The target was TsaE, a tRNA threonylcarbamoyladenosine biosynthesis protein from the Parcubacteria group: MKTTSKSLLETERFVSRVLNQIKPSRGNSAAILALSGNLGSGKTAFTKILAKKLKITETVNSPTFVIMKKYLTHDSVFKTLIHIDAYRLDSPQELEKLGWLELLSNPKNLIVVEWAEKIVEILPDTALWICFEFVNENTRKLELRIKN

The starting design was a 91-residue minibinder: SEEEERLAELFEQVGDNRDEYGESIVELRDARARLAAAEAAGGRVTPEELADARESVEEEEDFLVEDYANWQKVKAMYEAQKARVERLRRQ

Modelled complex:
């Protein structure tokens, strides 16, 4: 699944397709969206649109300094959005101290990780990668990949 | 029950995936119209604009195929879960 997005509406369609893919296939552990891409490539904008789709009423901002924020949703499948920004992590083990394994064990959690390439070694093989590319001021490329 | 909750979730997801497929039909039609307009414009569009229009059609064609397949897959999952709930209710 790949799109060249030139508007928030096109990014919204991509988010809808991602959700339509992962909700039917949820298993016994958390669903994980691993976001990668350079600064300004659209990772936070994607996460804000996702939060809106999950009917989160709080303002969602990147948790760069606090690393992790949890949001209650009004979604029928995913009851909690866990938003992680790994940009400032020195090691993946810092997430383990924040209860990473407990979060993974709950199938009603949707975990979104910005800068996920910094914590690849602790991500399960079931994590879905979304790769963001900045093209120009009005254009981003978004691609959903399954890591094999 | 957990099985009935799952059935209700799948019922909603069938509708969501059907609606996504319906939107992909419209988006592909619109992308094809934009490409045709760009081709007819000749030198009034840049090579980059023409390439972008072609890429959009290719992307929407891929989405159409994926959205249809996902809708059919979710319908099958729903029917299987419905049958499972019916069996459990008879116990």
């Amino acid at each position: 699944m790949k799109t060249t997005s030139k508007s928030l509406l096109e990014t919204e369609r991509f988010v809808s397709r991602v959700l339509n893919q992962i909700k039917p296939s949820r298993g016994n552990s958390a669903a994980i969206l691993a976001l990668s891409g350079n600064l300004g490539s659209g990772k936070t904008a994607f996460t804000k649109i996702l939060a809106k789709k999950l009917k989160i009423t709080e303002t969602v901002n990147s948790p760069t300094f606090v690393i992790m924020k949890k949001y209650l949703t009004h979604d029928s499948v995913f009851k909690t959005l866990i938003h992680i920004d790994a940009y400032r992590l020195d090691s993946p083990q810092e997430l383990e101290k924040l209860g990473w394994l407990e979060l993974l064990s709950n199938p009603k959690n949707l975990i979104v990780v910005e800068w996920a390439e910094k914590i690849v070694e602790i991500l399960p093989d079931t994590a879905l990668w979304i790769c963001f590319e900045f093209v120009n001021e009005n254009t981003r490329k978004l691609e959903l990949r399954i890591k094999n | 029950s957990e099985e009935e909750e799952r059935l209700a979730e799948l019922f909603e997801q069938v509708g969501d995936n059907r609606d996504e497929y319906g939107e992909s039909i419209v988006e592909l039609r619109d992308a094809r119209a934009r490409l045709a307009a760009a081709e007819a414009a000749g030198g009034r569009v840049t090579p980059e604009e023409l390439a972008d229009a072609r890429e959009s059609v290719e992307e929407e064609e891929d989405f159409l195929v994926e959205d249809y397949a996902n809708w059919q897959k979710v319908k099958a999952m729903y029917e299987a879960q419905k049958a499972r709930v019916e069996r459990l209710r008879r116990q």

The site centred on a basic helical stretch of the target, running from R13 through R17 and N20 to P24, flanked by its N-terminal strand (M1 to T4) and by loops bearing K6, R26, S76, V77 and K108. The binder faced it with two helices rich in acidic side chains. All structures and binding outcomes described here were computational estimates, and none was measured. Below, residues belong to the binder unless assigned to the target.

The first round combined E20→M in helix 1 with N70→W in helix 2. E20 had formed salt bridges with target R13 and R17 and a hydrogen bond with target N20, whereas N70 had no steady partner. Predicted affinity rose sharply, and this design became the reference. M20 lay against target S16 and R17, while W70 hydrogen-bonded to the backbone of target N20 and covered target Q21 and P24. The added packing probably outweighed the lost ion pairs, including that of E23 with target R13, though neither substitution was tested alone.

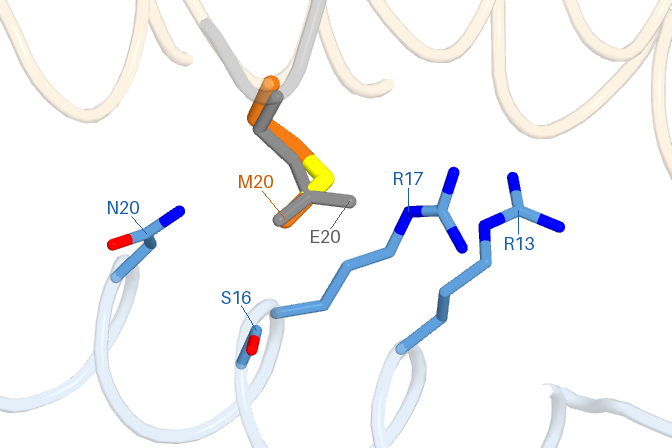
E20→M beside target R13, S16, R17 and N20, with the old side chain gray, the new one orange and target residues blue. Each close-up shows one of several predicted models, with close polar atoms joined by dashes; only those that persist from model to model count as bonds in the text.

Next came E59→D and D67→R in helix 2, where E59 had hydrogen-bonded to target T4 and D67 had paired with target R17. The modelled interaction became much weaker. The binder adopted a different pose, with D59 at target K79 and R67 at target E58 and K70. Shortening one acid and placing a positive charge opposite an arginine plausibly undermined the original arrangement.

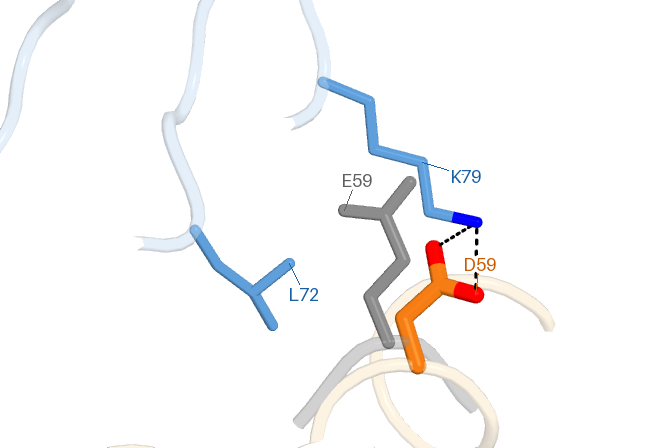
E59→D with target L72 and K79, the old binder laid onto the new pose.

Round three paired M20→L, at the contact with target S16 and R17, with E59→D, opposite target T4. Predicted binding was greatly reduced. Leucine kept methionine's partners, but D59 only grazed target T4, and the salt bridges from E5 to target K108 and E27 to target R13 disappeared. Aspartate may have been too short to reach the strand.

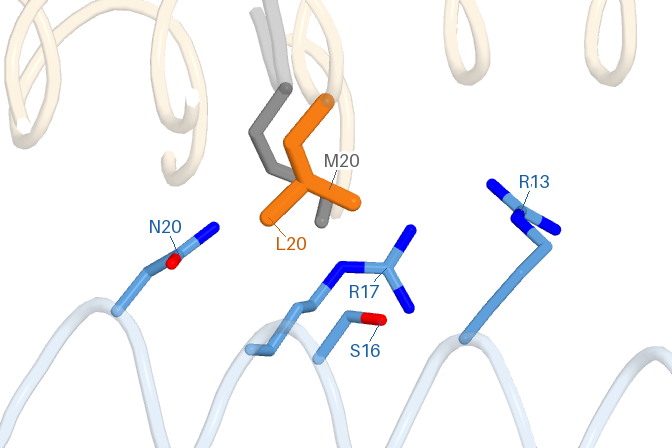
M20→L among target R13, S16, R17 and N20.

In round four, F63→T and D67→Q replaced a ring resting on target T3 and R17 and the acid paired with that arginine. Predicted affinity fell. T63 still met target R17 but not T3, and Q67 made only glancing contact. A smaller packing surface and a neutralised charge could each have contributed.

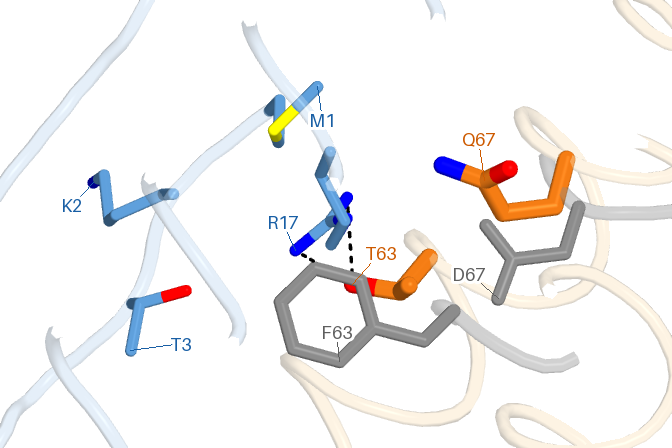
F63→T and D67→Q facing target M1, K2, T3 and R17.

Round five introduced Q13→A in helix 1, where glutamine had leaned on target K23 and P24, and T46→S in the loop, which made no lasting contact. The modelled interaction strengthened, and both were carried forward. A13 still touched target P24, while R6 and N17 gained hydrogen bonds to the target backbone at R26 and N20, respectively. The smaller side chain may have let helix 1 settle closer, although a contribution from the loop could not be excluded.

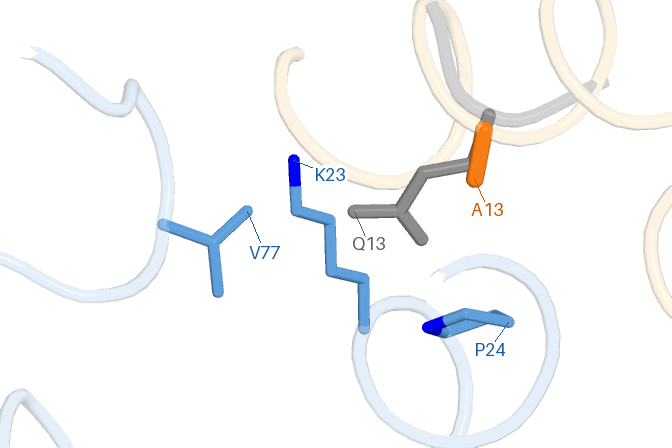
Q13→A near target K23, P24 and V77.

The sixth round tested R6→Q and V74→S. R6 had hydrogen-bonded to the target backbone at K23, P24 and R26, and V74, in helix 2, had rested on target P24. By the model, the variant was far less likely to bind. No reliable pose emerged, so the loss of arginine's hydrogen-bond donors and of nonpolar cover for the proline remained only possible causes.

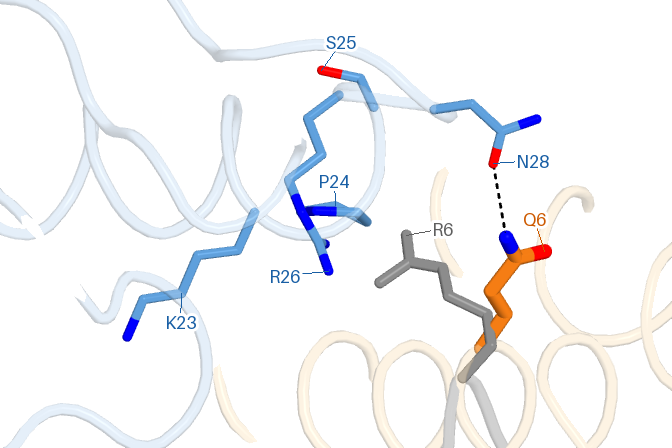
R6→Q with target K23, P24, S25, R26 and N28.

E60→Y and F63→K followed, altering a salt bridge to target R13 and the ring against target T3 and R17. Predicted affinity dropped steeply, and the binder could not be placed with confidence. Removing an acid and adding a lysine presumably suited this arginine-rich patch poorly.

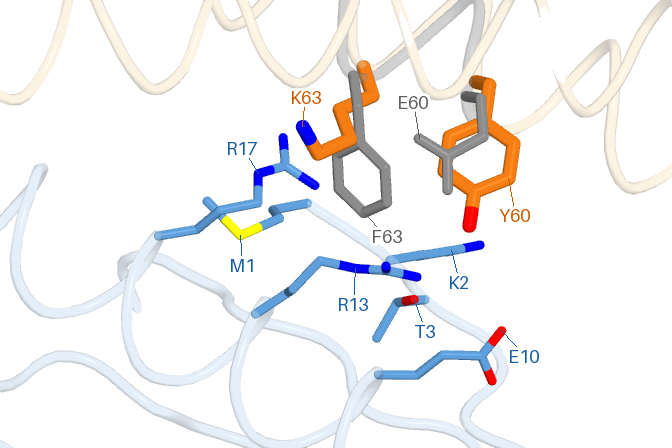
F63→K and E60→Y with target M1, K2, T3, E10, R13 and R17.

Round eight made N17→D and S24→D in helix 1. N17 had hydrogen-bonded to the backbone of target N20, and S24 had brushed target R17. The modelled interaction was far weaker, with no dependable pose. Unlike asparagine, an aspartate side chain cannot donate a hydrogen bond to a backbone carbonyl, which may have mattered more than attraction to a basic surface.

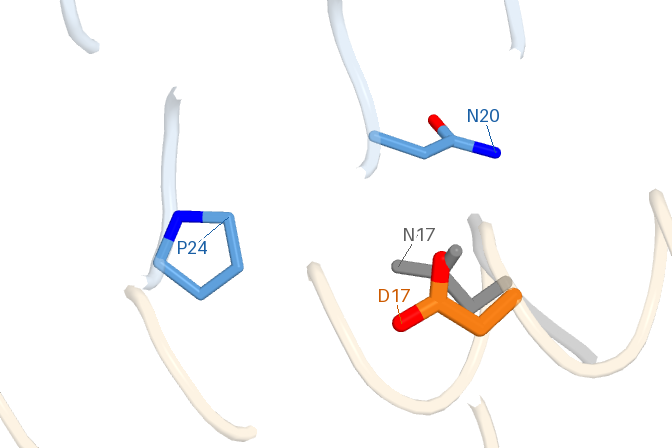
N17→D with target N20 and P24.

In round nine, E9→D shortened an acid contacting target R26 and V77, and E59→K reversed the charge of a residue bonded to target T3 and T4. Predicted binding was reduced. D9 retained its partners, whereas K59 left the strand for a salt bridge with target E10, and R6 lost part of its hold. Release of the strand seemed the likelier cause.

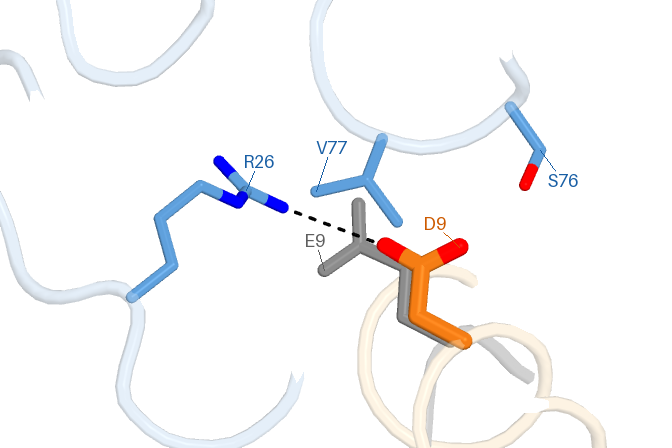
E9→D beside target R26, S76 and V77.

The tenth round brought M20→Y, where methionine lay on target S16 and R17, and S24→E, at the edge of that arginine. Predicted affinity fell a long way. No trustworthy pose was available to explain this, but a rigid ring might have fitted poorly where a flexible chain had sat.

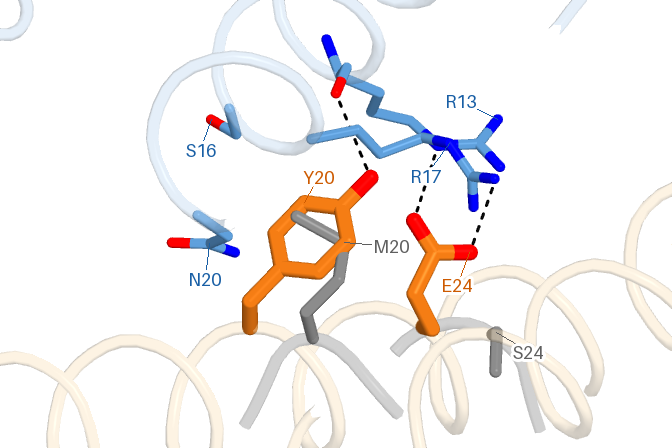
M20→Y and S24→E with target R13, S16, R17 and N20.

Round eleven joined L10→V, at a contact with target P24, to E59→D, at the contact with target T3 and T4. The modelled interaction weakened markedly. Neither shorter side chain kept a steady partner, suggesting that reach mattered even when chemical character was conserved.

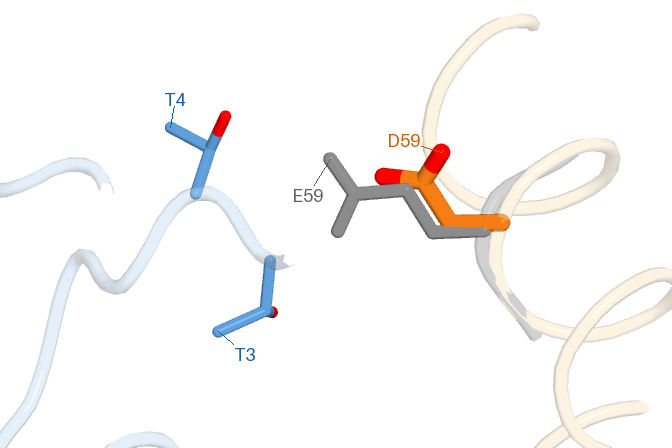
E59→D opposite target T3 and T4.

R6→E and V74→Y then revisited the arginine bonded to the target backbone around P24 and the valine resting on that proline. Binding became much less likely, by the model, and the pose was uncertain. Although R6 sat near the like charge of target R26, an acid could not replace its hydrogen-bond donors, which may explain the result. Tyrosine may also have crowded the proline.

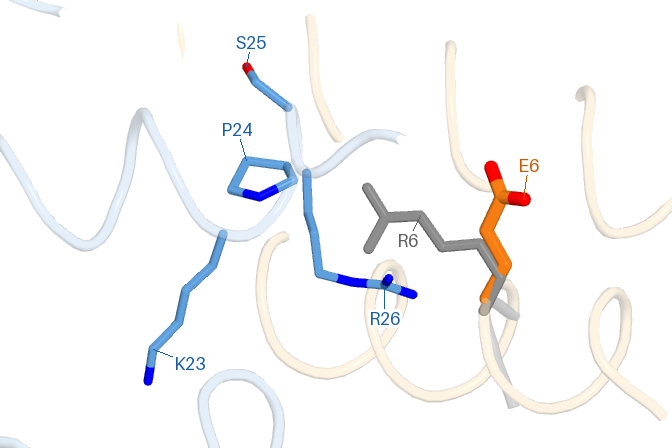
R6→E with target K23, P24, S25 and R26, the variant laid onto the earlier design's pose.

Round thirteen applied F63→V and W70→Y to the aromatic residues lying on target T3 and R17 and on target N20, Q21 and P24, respectively. Predicted binding was strongly reduced. Y70 kept similar packing but bonded to the backbone of target Q21 instead of N20, while V63 scarcely reached the target. Loss of the ring at position 63 was a plausible cause, though it was not isolated.

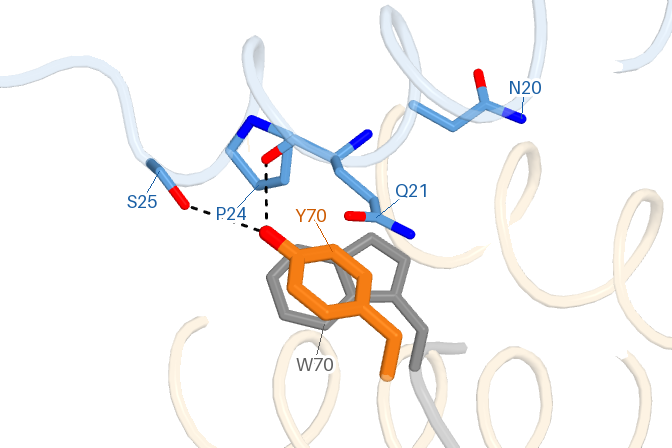
W70→Y beside target N20, Q21, P24 and S25.

In round fourteen, L10→G removed a side chain touching target P24, and E66→V replaced one that skimmed target M1. Predicted affinity declined. G10 had no stable contact, V66 remained peripheral, and R6 shifted from target K23 and P24 toward target G27 and N28. Leucine may therefore have helped seat this end of helix 1.

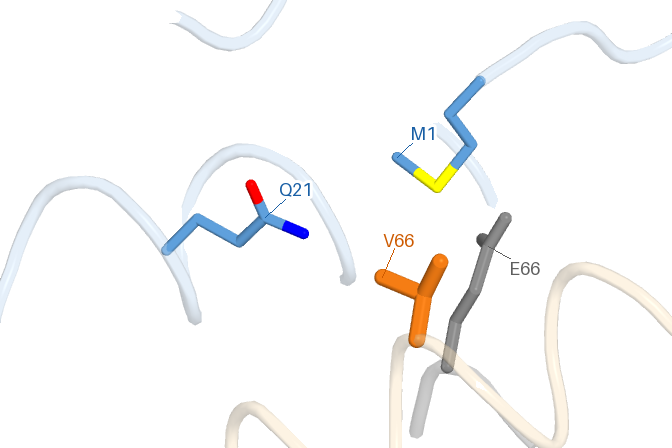
E66→V near target M1 and Q21.

Round fifteen combined L10→F, again at target P24, with E27→R, where glutamate had paired with target R13. The modelled interaction was much weaker and yielded no convincing pose. Repulsion between the arginines was a likely factor, perhaps compounded by excess bulk at position 10.

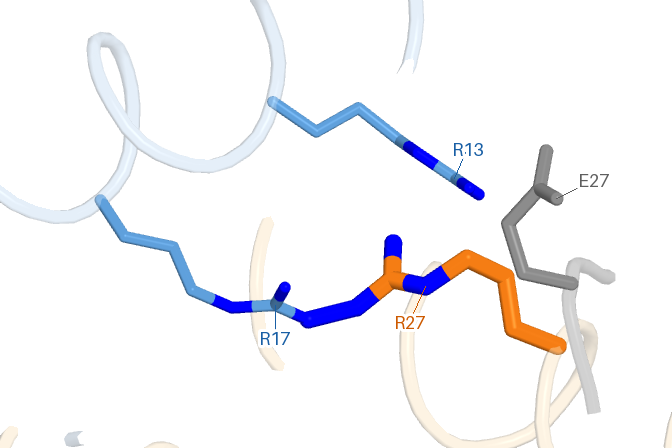
E27→R with target R13 and R17.

The sixteenth round made F11→R and D16→N in helix 1. F11 had no persistent target contact, and D16 only brushed target N20. Predicted binding improved, and the variant became the reference. R11 likewise found no steady partner and N16 stayed marginal, so the contacts did not explain the gain.

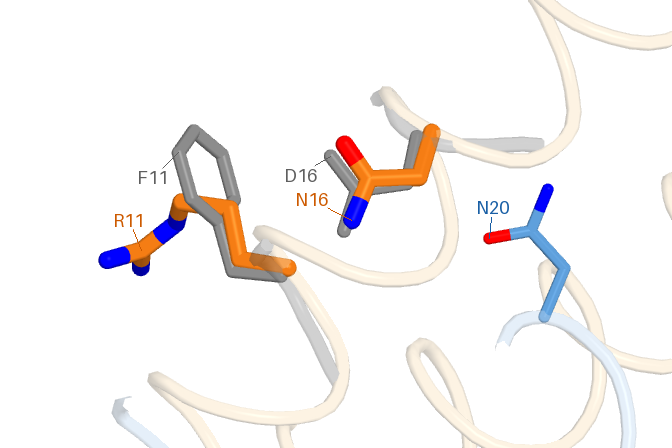
D16→N and F11→R with target N20.

Round seventeen tested E12→H, at a hydrogen bond to target S76, and E66→D, at the faint contact with target M1. The model rated this design less likely to bind. Neither new residue engaged the target steadily, and the lost bond to serine offered the simplest explanation.

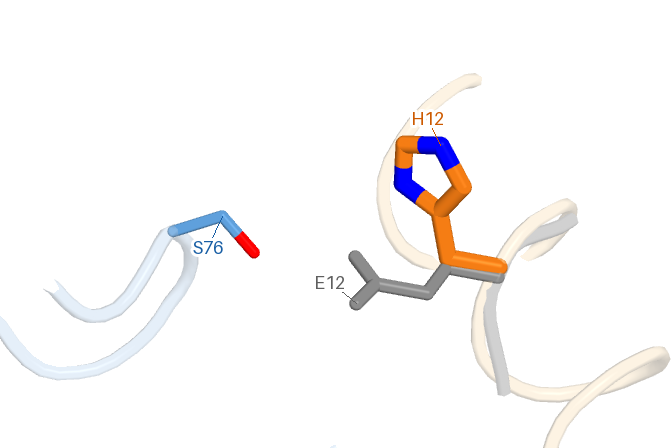
E12→H with target S76.

In round eighteen, E55→R and E66→Q replaced helix 2 acids that had hydrogen-bonded to target T4 and grazed target M1, respectively. Predicted binding was essentially unchanged, and the reference was retained. Both new side chains touched those partners only lightly, suggesting that the E55 hydrogen bond was dispensable.

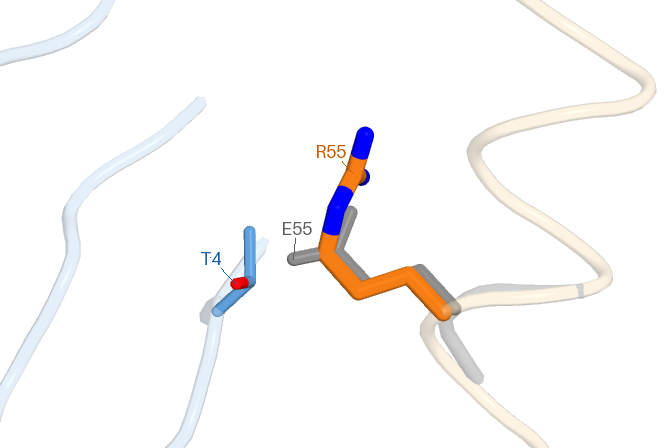
E55→R beside target T4.

Round nineteen paired R6→A with F63→Y. R6 had bonded to the target backbone at K23 and P24, and F63 had nestled against target M1, T3 and R17. Predicted affinity fell sharply. A6 had no lasting contact, while Y63 stayed on target R17 and hydrogen-bonded to target T3 and the backbone of target K2. These bonds apparently could not offset the missing arginine, although tyrosine may have carried its own cost.

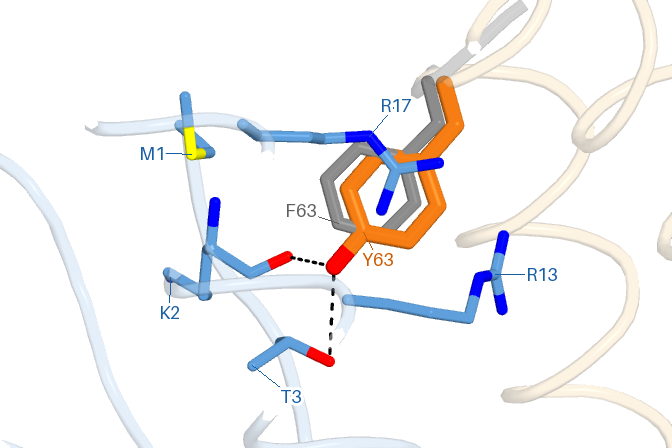
F63→Y among target M1, K2, T3, R13 and R17.

The best design was that of round sixteen, which carried F11→R, Q13→A, D16→N, E20→M, T46→S and N70→W and had a confidently modelled interface, with predicted binding far above that of the start: SEEEERLAELREAVGNNRDMYGESIVELRDARARLAAAEAAGGRVSPEELADARESVEEEEDFLVEDYAWWQKVKAMYEAQKARVERLRRQ

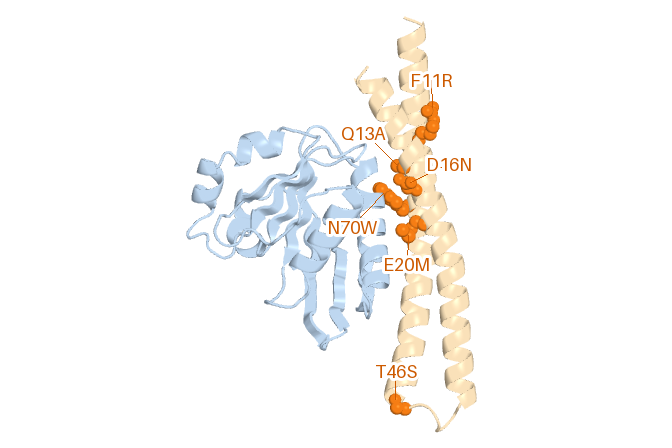
The final complex, with the target pale blue, the binder pale orange and side chains that differ from the start as orange spheres.

Because substitutions came in pairs, preferences at single positions remained inferences. The predictions favoured a binder that surrounded target P24 with nonpolar side chains of suitable size: L10, a small A13, W70, V74 and M77. They also favoured flexible methionine at 20 and phenylalanine at 63 against target R17, and hydrogen-bond donors directed at the target backbone from R6, N17 and W70. Acids completed the interface, with E27 and E60 at target R13, D67 at target R17, E9 at target R26 and K108, E12 at target S76, and a full-length glutamate at 59 reaching the target's N-terminal strand. Positions 55 and 66 appeared more tolerant.

The predictions disfavoured designs that placed positive charge opposite target R13 or R17, replaced R6, shortened the side chains at 10 or 59, gave up the ring at 63, or put aromatic bulk at 10, 20 or 74. Although the site was basic, they also disfavoured designs in which an acid displaced a side chain donating hydrogen bonds to the target backbone.